Q: The target is a DNA alkylation repair protein from the Patescibacteria group, possibly a single domain of it.

Target sequence: MKNKYNEEATVAIQWATEFKKDFTEKDFAIFENWLKRYIDNWGKDDDFCFHLVQPLIKKYPELVEKVKAWSRSKNIWLRRASAVSFISTSGAFYTTNHSLRDIFEVADSLLEDPEDLVQKGYGWMLKSASVKHQKEVFDFLKKRKKQLPRVALRYAIEKMPERLRREIMK

Starting nanobody: QVQLVEYGGGSVQAGGYLRLSCVASGSTFGILAMGWYRQAPGKERELVASIGIGGRTKYADSVKGRFTISRDNAKNTVYLQMNSLKPEDTAVYYCAALKFLGGFTVYWGQGTQVTVSS

Predicted structure:
């Protein structure tokens, strides 16, 4: 028999499921405004990316260019979100719905970003991409070794074989 | 924490009208939708109408054409205009807000009684 908490949780899940079906391109502007006004730490930023931004750009791939444009924002949380939004939460692996071109363009835009949390964000994005695209990510990093912050590099290579990690850290 | 307070419930004769309002206060950023649910004795709580942050509305089939949901974003207030009321509309009406806070949570008001007599 369901208790009060189970019934309320069931309503929340049902309503959220129906609401996600109703996402439109217009919701992007609202979510963008919330990032600017509400988000003040990396935990909230990442939760926002995983639960709101990623479903929206999966449904409307044309919005990917707008998310990429966040990489040029003065707002640190928009810059971090431009990378974290490309990390799949289903199965903890790189999402197959986003091209390496988009991922590398974001990484290039953020390449010399001075903020630690932005560097970790795009490093994490590259790490996630490397699961299925190890060679392409390794080559991307190798070409940019002189410009890459060490923390972004360490994040990006975390899942690579030890031989490759040693080679690029020299 | 979101607090929801309903106003406007009461008793009317069939064919009459009522206007419910719900004021949201507290941490209102992250509210994705607001709406009205109702529960008659012995029945499950059911969605009556909802309005999303982009202004999109949804209605239960039983109230389409008779009820109108609207929102005043400046006041964090949602309204339910209930026209052509029927005895089967008799229920406790609950304001609800769907909020994202590291996951999805629904906040509820305490409810307001609507009674429609023959």
């Amino acid at each position: 028999m369901k208790n009060k908490y189970n019934e309320e949780a069931t309503v929340a899940i049902q309503w959220a499921t129906e609401f996600k079906k109703d996402f439109t391109e217009k919701d992007f502007a609202i979510f963008e405004n919330w990032l600017k006004r509400y988000i003040d730490n990396w935990g909230k930023d990442d939760d926002f990316c995983f639960h709101l931004v990623q479903p929206l750009i999966k449904k409307y791939p044309e919005l990917v260019e707008k998310v990429k444009a966040w990489s040029r924002s003065k707002n640190i949380w928009l810059r971090r979100a431009s990378a974290v939004s490309f990390i799949s939460t289903s199965g903890a692996f790189y999402t197959t719905n986003h091209s390496l071109r988009d991922i590398f363009e974001v990484a290039d835009s953020l390449l010399e970003d001075p903020e630690d949390l932005v560097q970790k964000g795009y490093g994490w994005m590259l790490k996630s991409a490397s699961v299925k695209h190890q060679k392409e990510v390794f080559d991307f990093l190798k070409k940019r070794k002189k410009q890459l912050p060490r923390v972004a590099l360490r994040y990006a290579i975390e899942k690579m074989p030890e031989r490759l990690r040693r080679e690029i850290m020299k | 924490q979101v607090q929801l307070v309903e106003y406007g419930g009461g008793s009317v004769q069939a064919g009459g009208y009522l206007r419910l309002s719900c004021v949201a206060s507290g941490s209102t950023f992250g509210i994705l939708a607001m709406g009205w649910y109702r529960q008659a004795p012995g029945k499950e709580r059911e969605l009556v109408a909802s309005i999303g942050i982009g202004g999109r509305t949804k209605y239960a089939d039983s109230v389409k054409g008779r009820f109108t949901i609207s929102r005043d974003n400046a006041k964090n207030t949602v309204y339910l205009q209930m026209n052509s009321l029927k005895p089967e509309d008799t229920a406790v009406y609950y304001c609800a807000a769907l909020k994202f806070l590291g996951g999805f949570t629904v906040y509820w008001g305490q409810g307001t009684q609507v009674t429609v007599s023959s």

A: All structures here are computed, and whether binding goes up or down is a prediction that no measurement has confirmed.

Q: Numbering each chain sequentially, what do the nanobody mutations R56K in CDR2 and F104Y in CDR3 do?

A: Predicted affinity rises, and this mutant becomes the baseline. R56 forms a salt bridge with target D27 and hydrogen bonds to T24 and the D22 backbone. K56 trades these for a salt bridge with D22. Y104 keeps the phenylalanine's packing on target A16 and K20, leaves L52 for H51, and hydrogen-bonds to the H51 backbone. The added hydroxyl may help, but neither mutation is tested alone.

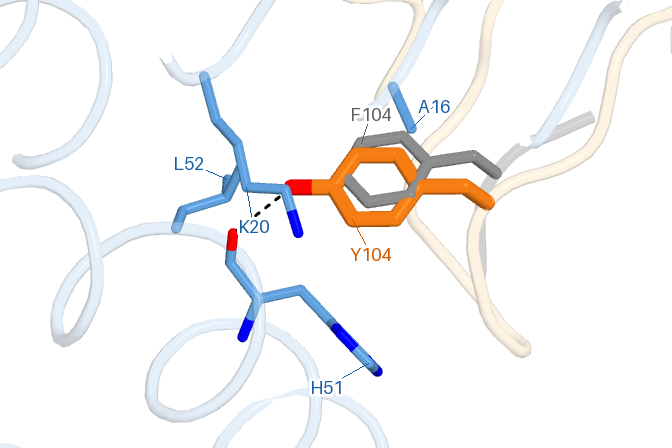
F104Y beside target A16, K20, H51 and L52, with the old side chain gray, the new one orange and target residues blue. Each close-up shows one of several predicted models, with close polar atoms joined by dashes; a bond that most other predictions lack is treated as absent in the text.

Q: What about L32Y in CDR1 with L98I in CDR3?

A: The mutant scores far below the baseline, with no reliable pose to inspect. In the baseline, L32 rests against target F19, W34 and L52, and L98 against W15 and F19. A larger ring or a differently branched side chain may fit this hydrophobic surface poorly.

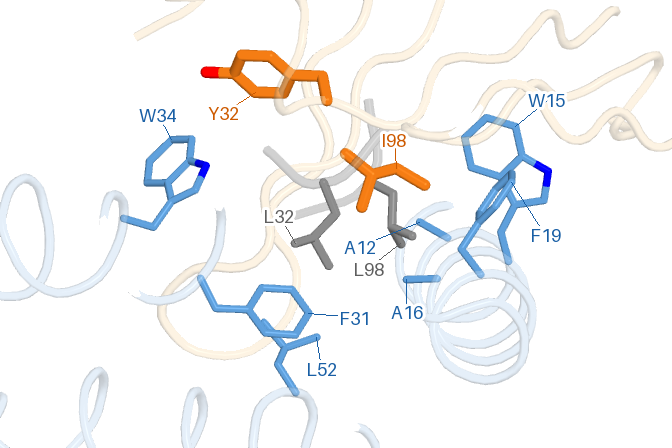
L98I and L32Y near target W15, F19, W34 and L52.

Q: And F29T in CDR1 with G54K in CDR2?

A: Predicted affinity falls sharply, and the binder's placement becomes uncertain. F29 lies against target W34, Y38 and I39, a patch that threonine probably cannot cover. G54 only grazes target D27 and I30, and where a lysine would sit is unknown.

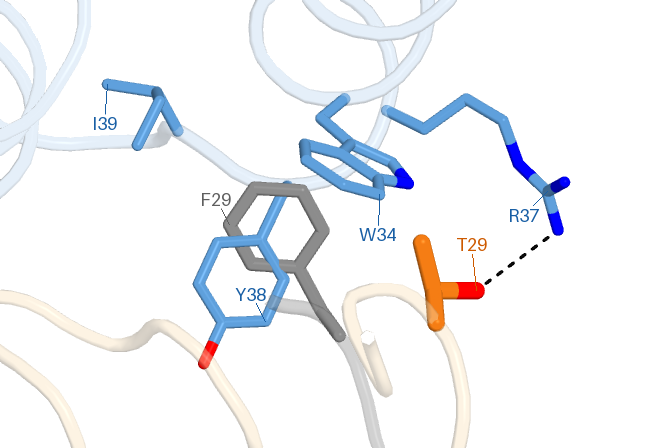
F29T beside target W34, Y38 and I39.

Q: How does L32M with G54D compare?

A: It is far inferior by the score and yields no dependable complex. Methionine puts a more flexible chain against target F19, W34 and L52. Aspartate would bring negative charge near target D27, so repulsion is a plausible contributor.

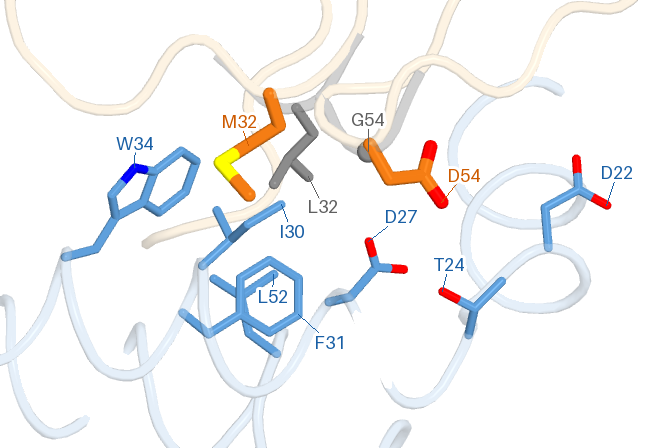
L32M and G54D overlaid on the baseline's pose, near target D27, I30, W34 and L52.

Q: What happens with F29S, G54F and the CDR3 mutation G103S?

A: This mutant is predicted to bind much more weakly. Serine removes the ring that meets target W34, Y38 and I39. The glycines, which just brush target D27 and I30 (G54) and H51 (G103), both gain side chains. Without a trustworthy pose, lost packing and crowding cannot be told apart.

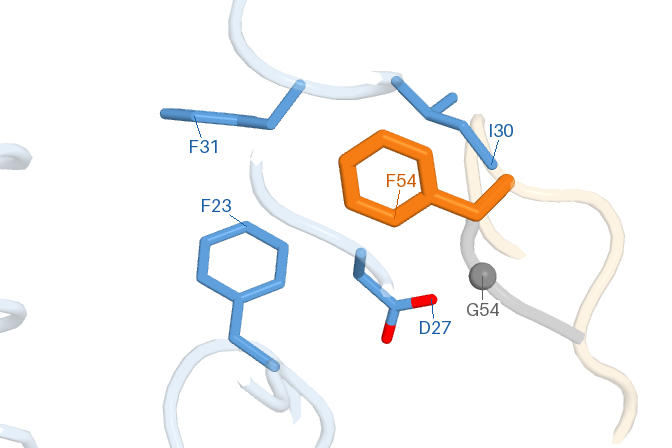
G54F near target F23, D27, I30 and F31.

Q: Suppose F29D is paired with Y104I?

A: The pair scores far below the baseline, and its binding mode is unresolved. Aspartate puts a charge where F29 meets a largely hydrophobic patch. Isoleucine lacks both the ring of Y104 and a hydroxyl to offer the target H51 backbone. Either could be costly.

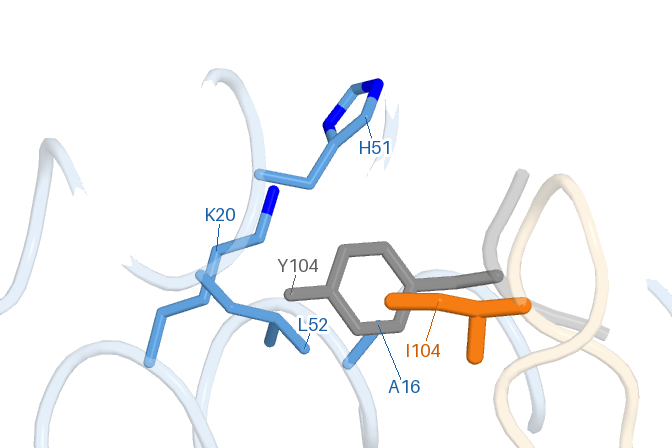
Y104I beside target A16, K20, H51 and L52.

Q: What about F29V and L32S, both in CDR1?

A: Predicted affinity drops steeply, with no convincing pose. Both side chains shrink and one turns polar. Since F29 and L32 both contact target W34, the loop probably loses much of its hold around that ring.

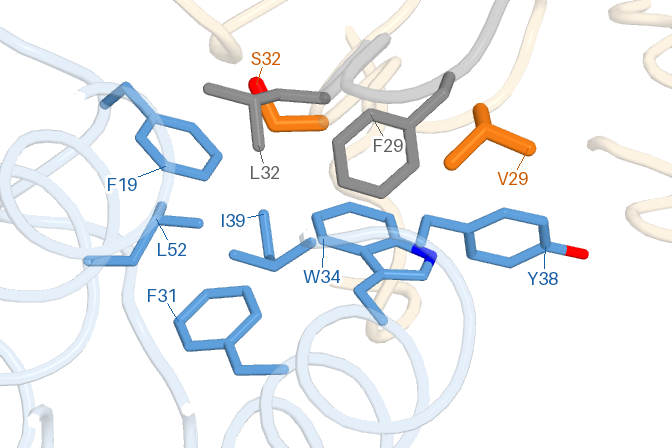
L32S and F29V near target F19, W34, Y38 and I39.

Q: How do L32F, G54L and the CDR3 mutation F100I fare?

A: By the score they are far inferior, and the complex is poorly defined. Baseline F100 sits against target W34, D47, F48 and L52, and L32 shares W34 and L52 with it. Removing one ring and adding another may disturb this packing. The effect of filling position 54 cannot be separated out here.

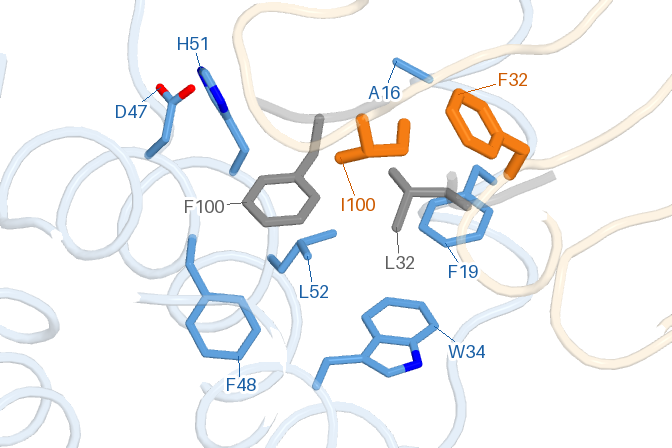
F100I and L32F among target F19, W34, F48 and L52.

Q: And M34V in CDR1 with K58N in CDR2?

A: The mutant scores about level with the baseline, which stays in place. Binder position 34 only skims target W15 with either residue. K58 makes salt bridges with target E18 and D22, while N58 hydrogen-bonds to D22. That suggests the charge is dispensable when a polar contact remains.

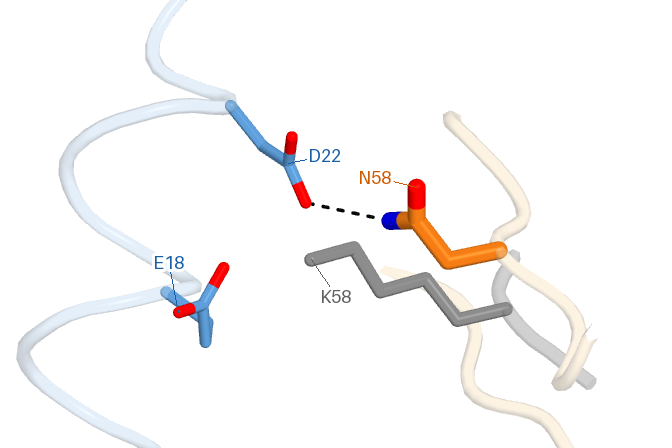
K58N beside target E18 and D22.

Q: What comes of L32I, G54L and the CDR3 mutation L101I?

A: This mutant is predicted to bind more tightly and becomes the baseline. Where glycine hardly reached the target, L54 nestles against F19, F23, D27, I30 and F31. I32 keeps target F19 and W34 but loses L52, and I101 meets target K44 as leucine did. Elsewhere, L98 loses target F19 and Y104 loses target K20.

Filling the hydrophobic site with L54 is the likeliest benefit, though it is not isolated. The same mutation scores poorly alongside L32F and F100I, so its companions matter.

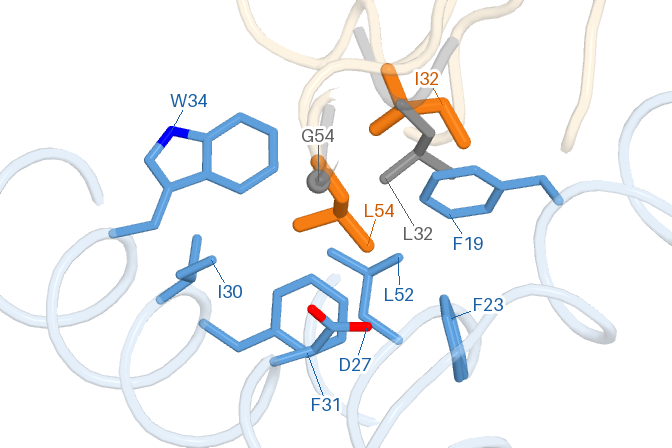
G54L and L32I among target F19, F23, I30, F31 and W34.

Q: What about G35R in CDR1 with S50A in CDR2?

A: Predicted affinity falls a long way, leaving no credible pose. G35 sits at the edge of target W15, and S50 packs against it. Arginine probably needs more room than is available, although the loss of the serine hydroxyl could also matter.

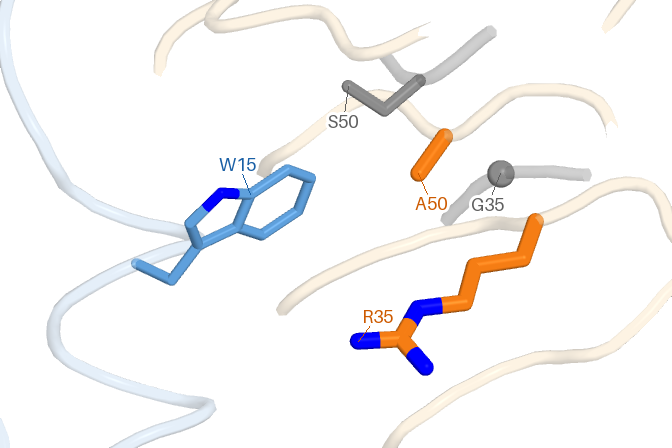
S50A and G35R beside target W15.

Q: How does F29L with F100E compare?

A: It scores far below the baseline and cannot be placed with confidence. F29 gives up its ring against target Y38 and I39. Glutamate replaces the ring touching target D47, F48, H51 and L52, and a negative charge probably suits neither the hydrophobic residues nor D47.

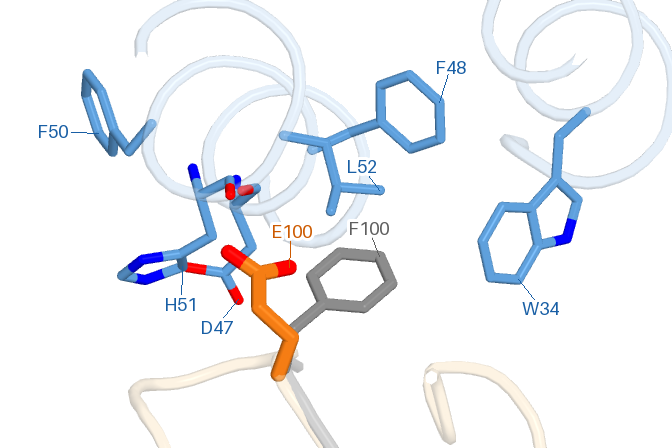
F100E overlaid on the baseline's pose, near target D47, F48, H51 and L52.

Q: What do G35L, L54S and F100W do together?

A: The mutant is predicted to bind far more weakly. L35 packs against target W15 and F19, but S54 leaves the hydrophobic site and merely brushes target D22, T24 and D27. W100 gains target W34 and I39 while losing H51.

The neighbors rearrange too. Binder A33 switches from target W15 to F19, binder S50 gains F19, and binder Y37 hydrogen-bonds to W15. Meanwhile, F29 loses target I39 and I32 loses target F19. The new contacts apparently fail to make up for the emptied site and altered fit.

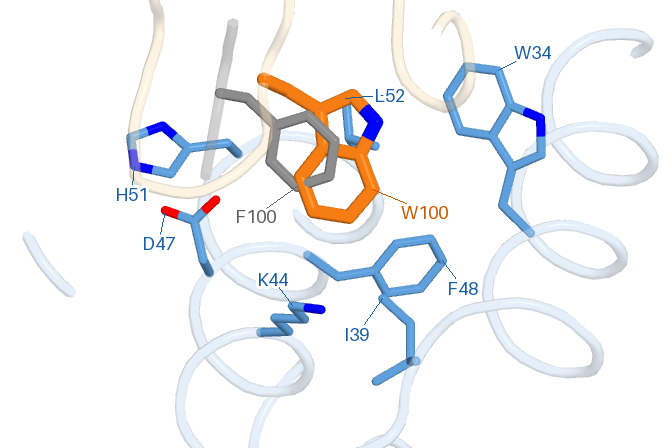
F100W among target W34, I39, D47, F48, H51 and L52.

Q: And F29M and G30K in CDR1, with L98R?

A: That combination is far inferior by the score, with no settled pose. Methionine replaces the ring against target Y38 and I39, and arginine brings charge to where L98 meets target W15 and A16. G30 has no consistent target contact, so any effect of lysine is harder to explain.

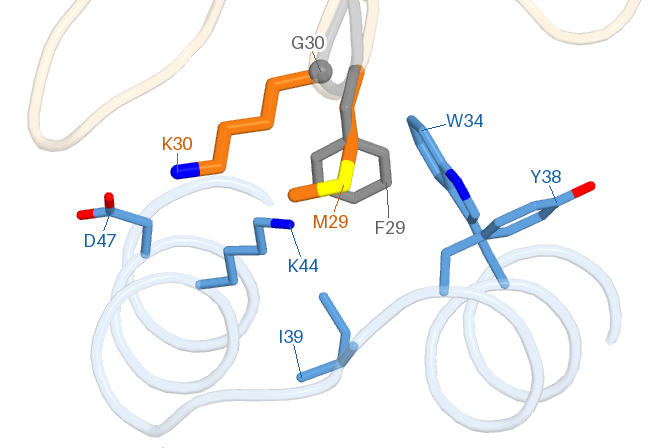
F29M and G30K overlaid on the baseline's pose, near target W34, Y38, I39 and K44.

Q: What happens with F29Q and I101R?

A: Predicted affinity falls heavily, and no reliable complex emerges. Glutamine offers target Y38 and I39 a polar amide instead of a ring. I101 leans on target K44, whose positive charge could repel arginine.

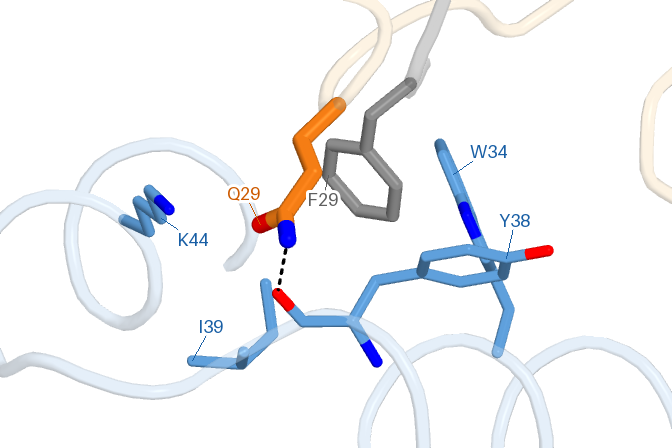
F29Q beside target W34, Y38, I39 and K44.

Q: What about G35L with I101V?

A: The mutant scores far below the baseline, and its pose is uncertain. Valine shortens the side chain touching target K44, while leucine adds bulk beside target W15. Every mutant that enlarges G35 fares poorly, which suggests tight space there, though each carries other mutations.

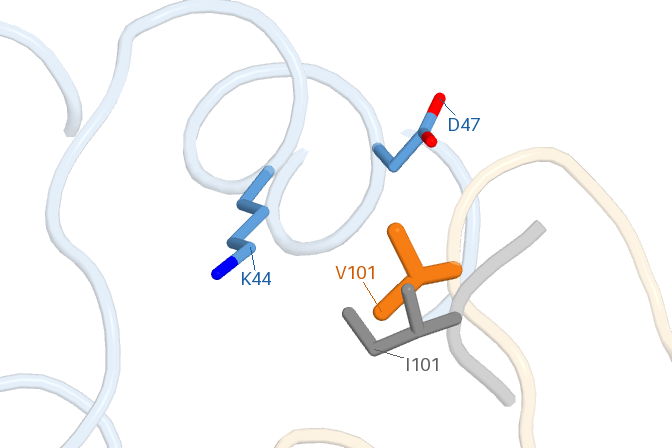
I101V near target K44 and D47.

Q: How do K99S and T105Q, both in CDR3, fare?

A: They are superior by the score and enter the baseline. Binder position 99 has no lasting target contact before or after, and position 105 only grazes target A12 either way. The contacts do not explain the gain.

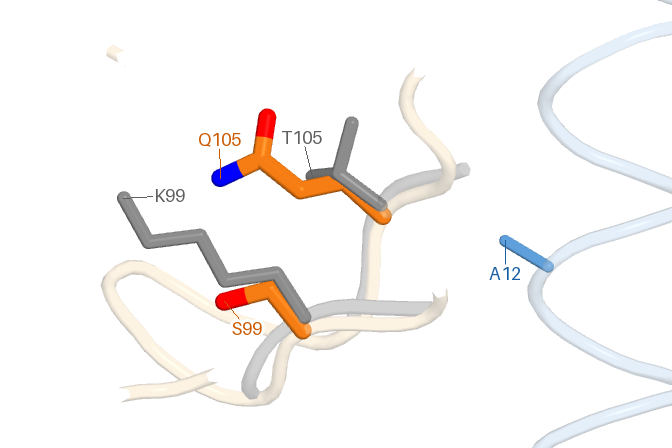
T105Q and K99S, with target A12.

Q: And F29L, L54V and Y104V?

A: This mutant is predicted to bind much more weakly. L29 keeps target Y38, I39 and K44 but loses W34. V54 keeps target F23, D27 and I30 but no longer reaches F19 or F31. V104 touches target A12, giving up A16, H51 and the backbone hydrogen bond. Although I32 regains target L52, the smaller side chains seem to leave too much uncovered.

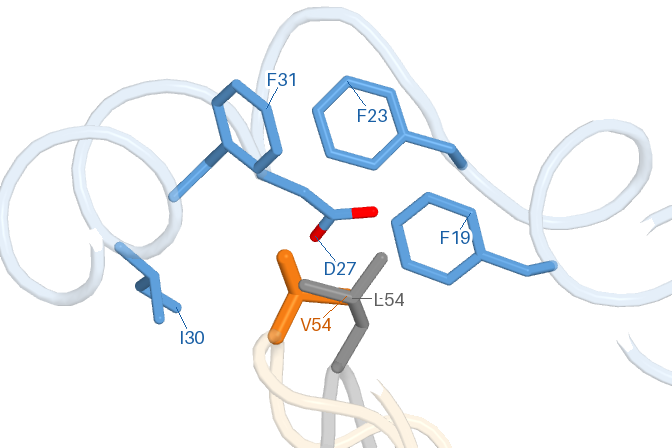
L54V among target F19, F23, D27, I30 and F31.

Q: Which design is best overall?

A: It is the baseline carrying L32I, G54L, R56K, K99S, L101I, F104Y and T105Q. It scores far above the starting nanobody, and its interface is modelled with confidence.

Final sequence: QVQLVEYGGGSVQAGGYLRLSCVASGSTFGIIAMGWYRQAPGKERELVASIGILGKTKYADSVKGRFTISRDNAKNTVYLQMNSLKPEDTAVYYCAALSFIGGYQVYWGQGTQVTVSS

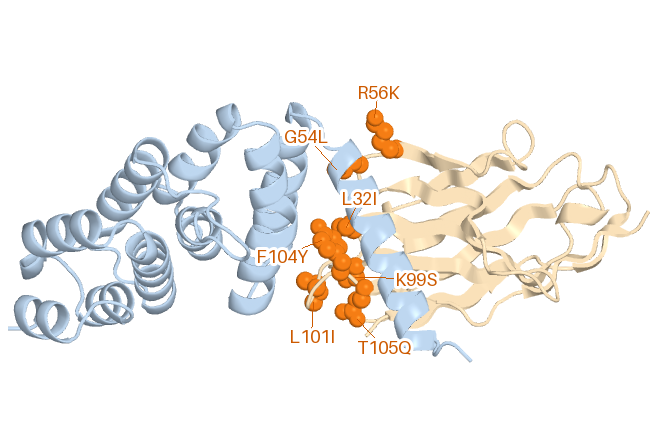
The final complex, with the target pale blue, the binder pale orange and side chains that differ from the start as orange spheres.

Q: What does this target want from a binder?

A: The predictions favor closely fitted hydrophobic side chains on its aromatic-rich helical face. Phenylalanine is preferred at binder position 29, against target W34, Y38 and I39, and at 100, against target W34, F48, H51 and L52. Position 32 suits isoleucine or leucine, and leucine at 54 fills the site lined by target F19, F23, I30 and F31. Binder A33, S50, A96, L98 and V106 surround target W15, while framework Y37 and W108 cover target V11.

Polar contacts complete the interface. Tyrosine at binder position 104 bonds to the target H51 backbone, and the G102 backbone bonds to target D47. Binder K56 and K58 lie by target D22, with K58 also reaching E18, though asparagine appears acceptable at 58.

The predictions argue against replacing F29 or F100, shrinking L54 or Y104, adding bulk at G35, and putting charge into the hydrophobic contacts or beside a like charge on the target. Every mutant combines mutations, so these preferences are inferred from patterns rather than established one residue at a time.